The target is the preprotein translocase subunit SecB from Bifidobacterium.

Target sequence: MTERNLVSQFRQTESSASVKWLGADDDDVRYAMRVNFATSPTNTKSSHTLLLKTTVAFIRYSSVDELDKQSDSAIDAESVFFVEATTAEANAYELVAELWPVIRWAVLTQVNLLGKDMSRWLPVRISATDIVAD

Starting nanobody, numbered sequentially along the chain: QVQLQESGGGLVQAGGSLRLSCAASGSISMSTLLGWYRQAPGKQRELVAVIQNGNTDYADSVKGRFTISRDNAKNTVYLQMDSLRPEDTAVYYCNALDLARDNQQYWGQGTQVTVSS

Backbone model:
């Protein structure tokens, strides 16, 4: 049986978070989650590398009816990873899914440094089909 | 691009149970809230329940009686409705809200639930 890893190396190059809701959180606080992924070329000459930017927003709401309106995030986080794929033909969505546990760790770590535990709202695993193609 | 199809509605006596299903076709992103709305005759459509990544929330009128769940392998969302009351009589709609795509919404055609006294 042949095992295949799509990522040969990776390292985080940027990490940030901000807390925008400064009010009290009570026991019935509710959050929804929005995640966006973007890729861009690296400043290396390798054809197997890319920068992977992940942006996460946690949206605080008081009624689920409010979620269909554009709402400001209460907590934002961003992570950028340098990624080297094992082949030039690697599917970007599969690369994201393979890296997701590390991306999730990076996002949650930055948010935790700001005193927020958002682990409940960010899935532990995803598949390529959880990433919407444009 | 996302299509939703409800099933499982019908007539049931008060105090009974019913399970609704919503089959989704197409890709459901990790940023999508899946949920159930209902609309009774002469009333506005109201949210009943939502689920995102295993986290659930409910309208106060159904808490403790209704349970939303998702089977990711079947790409299907369920609403288990217990202890049904005549006021639960409505058309129930499946909904998908994609927070990563400018809050784009997708709706099913609805399934009738009728609770008799």
């Amino acid at each position: 049986m042949t095992e295949r890893n799509l990522v040969s190396q990776f390292r985080q190059t940027e990490s940030s978070a901000s807390v925008k809701w400064l009010g009290a959180d009570d026991d019935d606080v509710r959050y929804a989650m929005r995640v966006n992924f973007a890729t861009s070329p690296t400043n290396t000459k390798s054809s197997h590398t890319l920068l992977l930017k992940t942006t996460v927003a946690f949206i605080r709401y008081s009624s689920v009816d409010e979620l269909d309106k554009q709402s400001d995030s209460a907590i934002d986080a961003e992570s950028v990873f340098f990624v080297e794929a094992t082949t030039a033909e690697a599917n970007a969505y599969e690369l994201v899914a393979e890296l997701w546990p590390v991306i999730r760790w990076a996002v949650l770590t930055q948010v935790n440094l700001l005193g927020k535990d958002m682990s409940r709202w960010l899935p532990v695993r995803i598949s390529a089909t959880d990433i919407v193609a444009d | 691009q996302v299509q939703l199809q409800e099933s499982g509605g019908g007539l049931v006596q008060a105090g009974g149970s019913l399970r609704l299903s919503c089959a989704a076709s197409g890709s459901i992103s990790m940023s999508t809230l899946l949920g159930w709305y209902r609309q009774a005759p002469g009333k506005q459509r109201e949210l009943v329940a939502v689920i995102q990544n295993g986290n659930t929330d409910y309208a106060d009128s159904v808490k403790g009686r209704f349970t939303i769940s998702r089977d990711n392998a079947k790409n299907t969302v369920y609403l288990q409705m217990d202890s049904l009351r005549p006021e639960d009589t409505a058309v129930y709609y499946c909904n998908a809200l994609d927070l990563a795509r400018d809050n784009q919404q997708y709706w099913g055609q609805g399934t009738q639930v009728t609770v008799s006294s």

All structures and binding effects described here are computed predictions, and none has been measured.

The first mutant, L33A, is about as good a predicted binder as the starting design, which remains the current lead. This CDR1 leucine rests against the target's A32 and L67, whereas alanine only grazes L67. A new hydrogen bond from the binder's Y37 to SecB's D68 may help offset the lost packing.

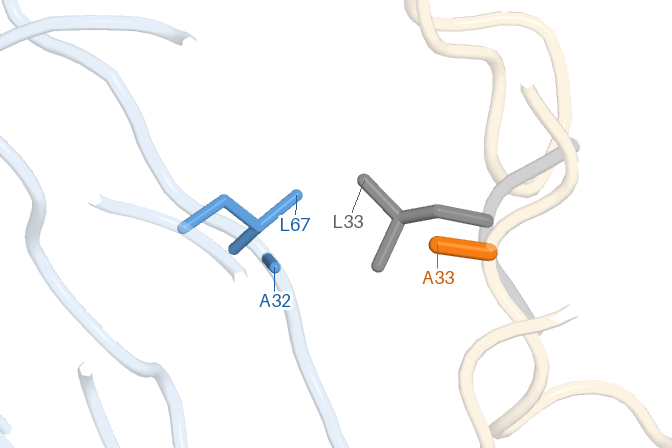
L33A beside the target's A32 and L67, with the old side chain in gray, the new one in orange and target residues in blue. Only one of the repeated predictions is pictured each time, with dashes for its possible hydrogen bonds; the discussion ignores those that don't recur across predictions.

N53Y, in CDR2, gives a poorer predicted binder. Asparagine lies against the target's P123, and tyrosine reaches M33 and V35 as well, hydrogen bonding to the V35 backbone. But the nanobody shifts, and its M30, L33 and L47 each lose some packing, so making room for the ring probably costs more than it returns.

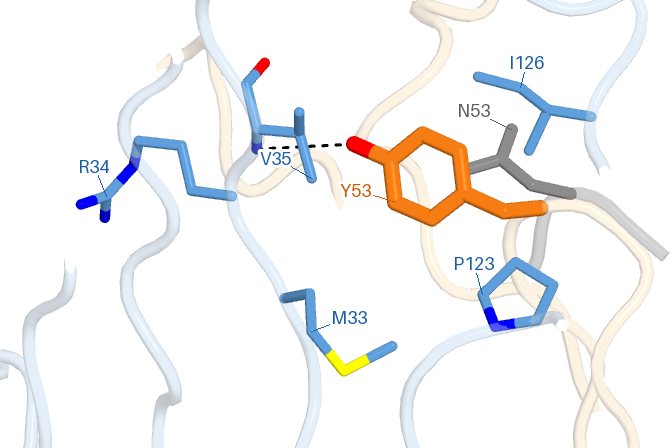
N53Y near the target's M33, V35 and P123, with the old binder superimposed on the new pose.

With R101I in CDR3, the nanobody is a poorer predicted binder. Arginine touches SecB's V132, hydrogen bonds to the A133 backbone and forms a salt bridge with D134. Isoleucine cannot make those polar interactions and finds no lasting partner, which likely loosens the hold on the target's C-terminal tail.

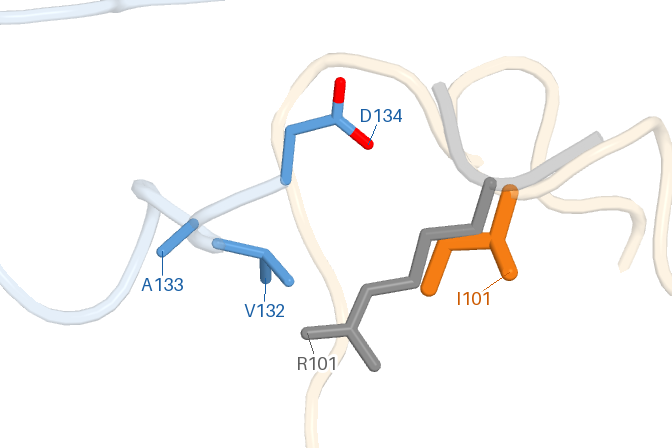
R101I with the target's V132, A133 and D134.

D102E leaves predicted binding essentially unchanged. Neither acid engages the target consistently from this CDR3 position, and the charge stays the same.

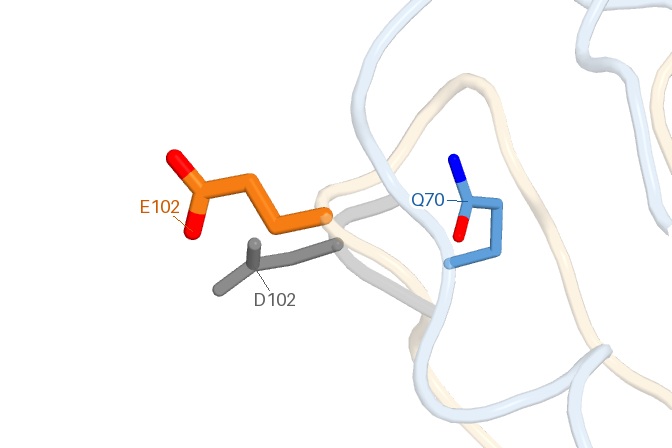
D102E with the target's Q70.

The CDR1 mutant S29H is a comparable predicted binder to the current lead. Histidine keeps serine's contact with the target's V132 and extends to D130, while the binder's N55 loses a hydrogen bond to SecB's R120. The small gains and losses seem to cancel.

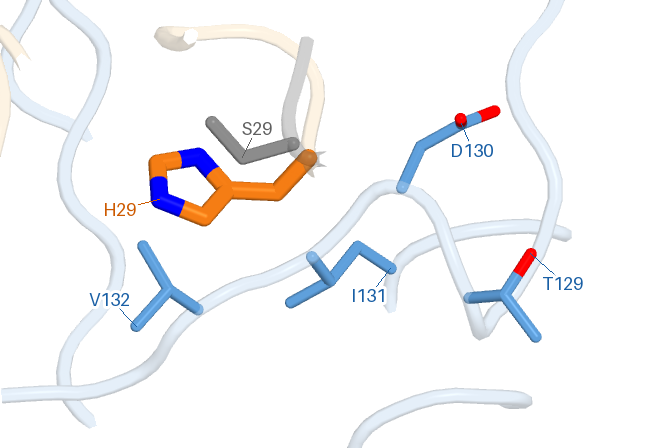
S29H alongside the target's T129 to V132.

L33I makes neither a better nor a poorer predicted binder. Isoleucine stays on the target's L67 and lets go of A32, suggesting, as alanine does, that the A32 contact is dispensable.

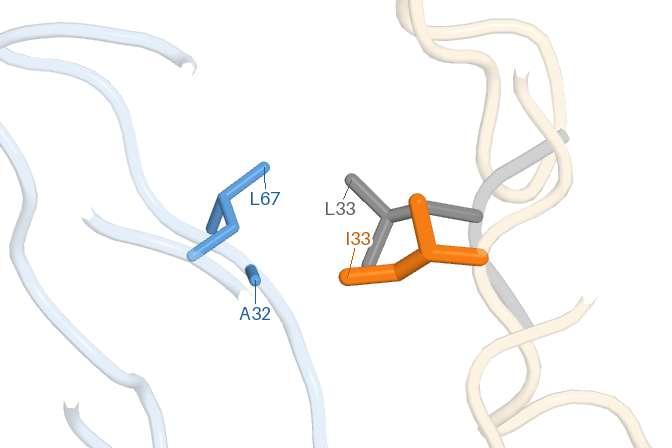
L33I with the target's A32 and L67.

L33K is a far poorer predicted binder. Lysine still lies against the target's A32 and L67 and even reaches Y61, so the contacts alone do not explain the drop. Since alanine and isoleucine are both tolerated, the likely cause is the cost of burying a charge in a nonpolar patch with no acid to pair with.

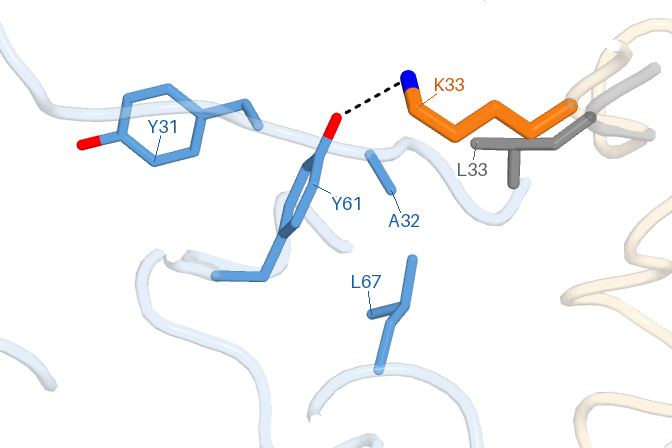
L33K among the target's A32, Y61 and L67.

L97R, in CDR3, yields a better predicted binder and becomes the current lead. Leucine packs against the target's L67 and D68, whereas arginine hydrogen bonds to the backbone of L67 and Q70. Here a SecB helix gives way to a loop, where free carbonyls should suit a guanidinium group. The binder's framework Y37 also gains packing and a hydrogen bond with the target's D68, which may contribute.

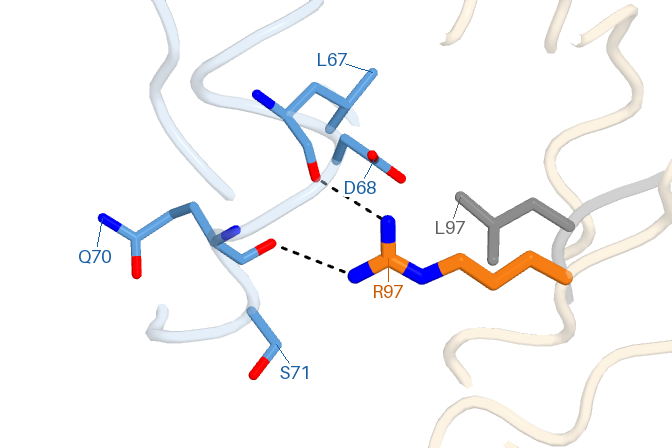
L97R with the target's L67, D68, Q70 and S71.

Added to L97R, A100K produces a much poorer predicted binder. This CDR3 alanine uses its backbone to hydrogen bond with the target's N36. Lysine trades that bond for packing on N36, a hydrogen bond to the V132 backbone and a salt bridge with D134. Those contacts look attractive, so the lost backbone bond may matter more, although the size of the drop is hard to account for.

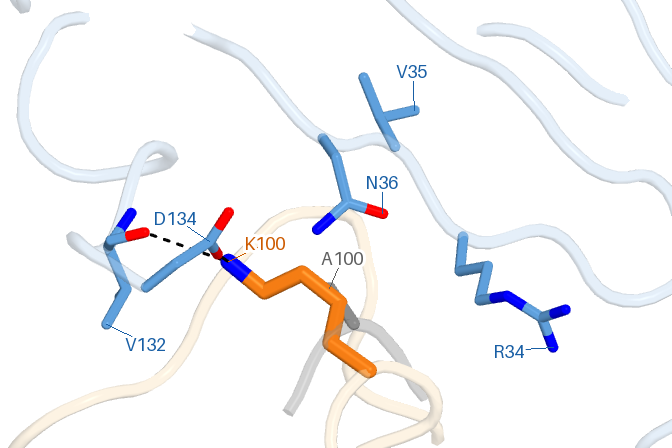
A100K near the target's N36, V132 and D134.

A100L is a poorer predicted binder than the current lead. Leucine leans on the target's R34 and N36, but the backbone bond to N36 again disappears. Charge is therefore unlikely to be the whole problem at this position.

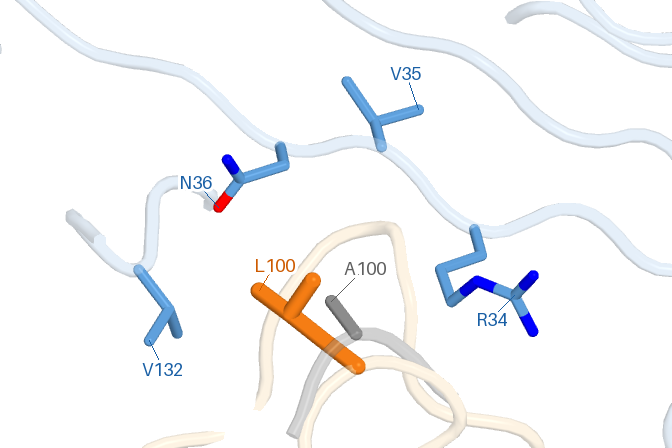
A100L beside the target's R34, V35 and N36.

S31N, in CDR1, makes a far poorer predicted binder. Like serine, asparagine touches the target's R34 and hydrogen bonds to the V35 backbone, so the local contacts offer no explanation. Further away, the binder's L33 comes off SecB's L67 and its Y37 comes off D68, hinting that the larger residue disturbs how the nanobody sits.

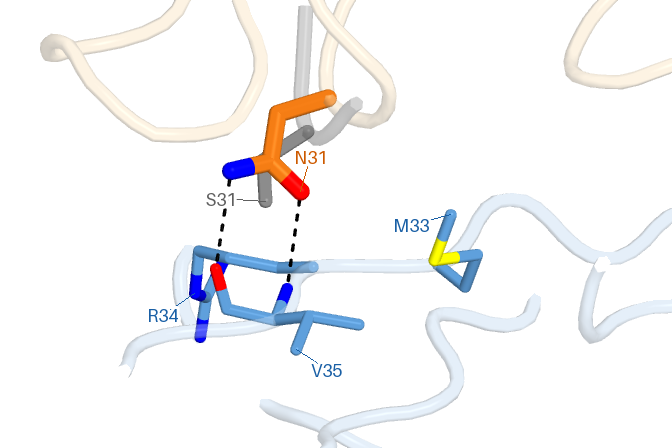
S31N against the target's M33, R34 and V35.

A100Q results in a poorer predicted binder. Glutamine hydrogen bonds to the target's N36 and V35 backbone, in place of the bond from alanine's own backbone. Charged, nonpolar and polar replacements all lose that interaction, which suggests that a small residue lets CDR3 lie close to this strand.

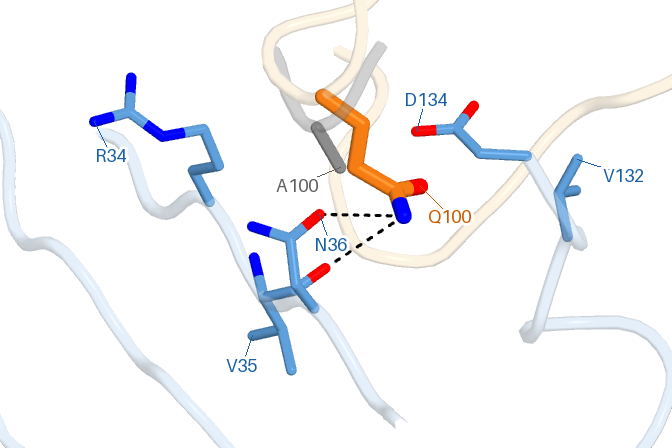
A100Q with the target's R34, V35 and N36.

As a predicted binder, N53V is level with the current lead. Valine retains the contact with the target's P123 and adds M33, while the binder's N55 loses its bond to SecB's R120 backbone. This nonpolar spot seems to accept a compact side chain more readily than a tyrosine.

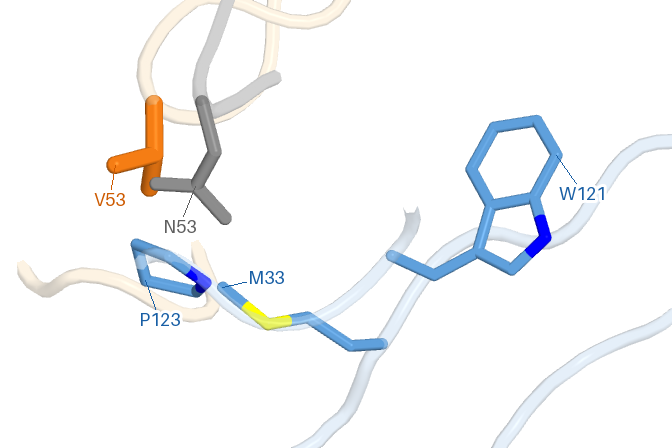
N53V near the target's M33, W121 and P123.

Q105R is a better predicted binder, and the change joins L97R in the current lead. Glutamine has no stable partner at this CDR3 position, but arginine forms a salt bridge with the target's D68 and hydrogen bonds to its backbone. The gain probably comes from giving an idle position a charge that complements a nearby acid.

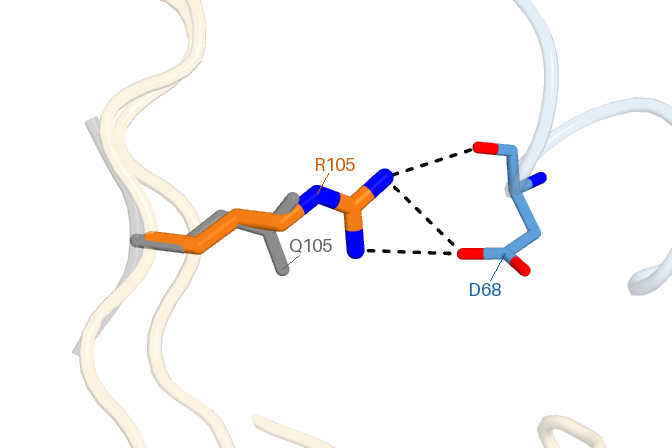
Q105R with the target's D68.

On this background, S31W gives a poorer predicted binder. Serine's contact with the target's R34 and its bond to the V35 backbone are gone, and tryptophan settles against M33, V35, W100 and P123. The binder's M30 already uses that hydrophobic patch and now loses SecB's M33, V35 and F37, so the two side chains appear to compete.

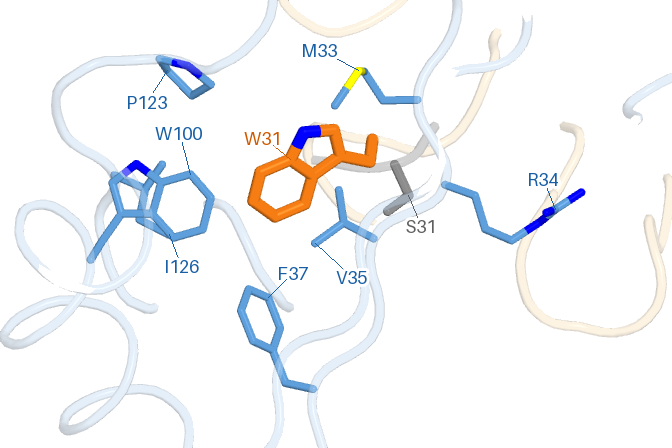
S31W among the target's M33, V35, F37, W100 and P123.

A59V, in CDR2, has little effect on predicted binding and is not kept. Valine turns a glancing contact with the target's V64 into fuller packing, apparently too small a gain to matter.

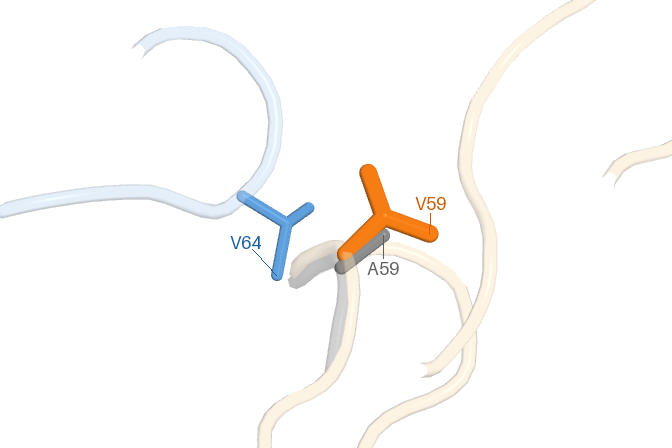
A59V beside the target's V64.

With D57S, also in CDR2, the nanobody is a similar predicted binder, and the current lead stands. Aspartate packs against the target's R30, Y61 and V64, with a salt bridge to R30 and a hydrogen bond to Y61. Serine hydrogen bonds to both R30 and Y61, and the backbone of the binder's T56 adds a bond to R30, plausibly making up for the missing salt bridge.

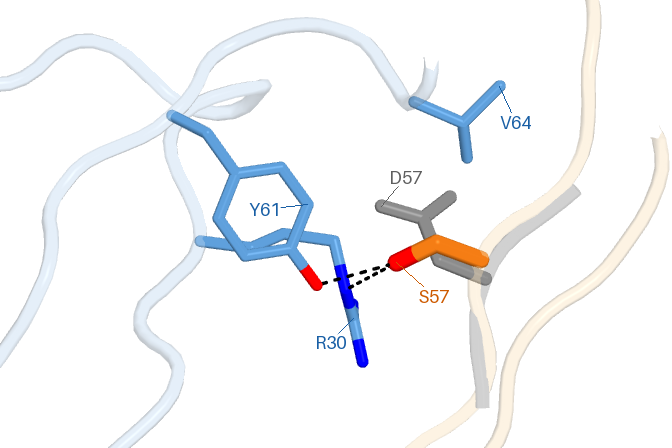
D57S with the target's R30, Y61 and V64.

The best design overall is L97R/Q105R, a far better predicted binder than the starting nanobody, with a confidently modelled interface.

Final sequence: QVQLQESGGGLVQAGGSLRLSCAASGSISMSTLLGWYRQAPGKQRELVAVIQNGNTDYADSVKGRFTISRDNAKNTVYLQMDSLRPEDTAVYYCNARDLARDNQRYWGQGTQVTVSS

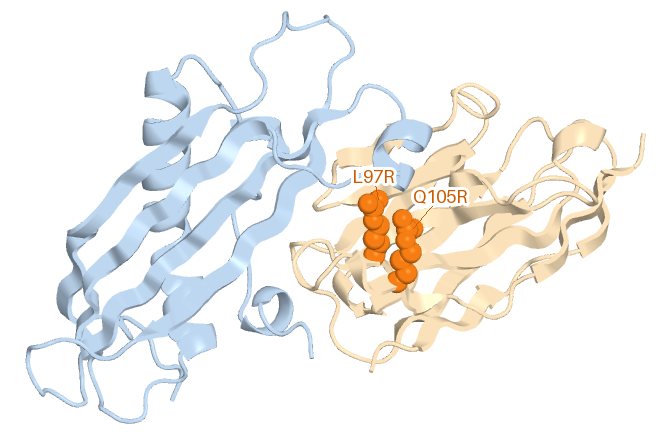
The final complex, with SecB in pale blue, the nanobody in pale orange and the L97R/Q105R side chains as orange spheres.

Against SecB, the predictions favor arginines at binder positions 97 and 105, where they meet the target's backbone around L67 to Q70 and the acid of D68, supported by the binder's Y37. They also favor keeping R101 opposite the target's D134. The binder's M30, though never varied, looks like the hydrophobic anchor, filling the patch formed by SecB's M33, V35, F37, W100, P123 and I126. Along the target's R34 to N36 strand, the preference is for the binder's small S31 and A100, whose hydrogen bonds involve backbone atoms.

Other binder positions allow more freedom: 33 accepts alanine, leucine or isoleucine, 53 asparagine or valine, and 57 aspartate or serine. The predictions argue against lysine at 33, a bulky ring at 53 and larger side chains at 31 or 100, even when these make new contacts of their own.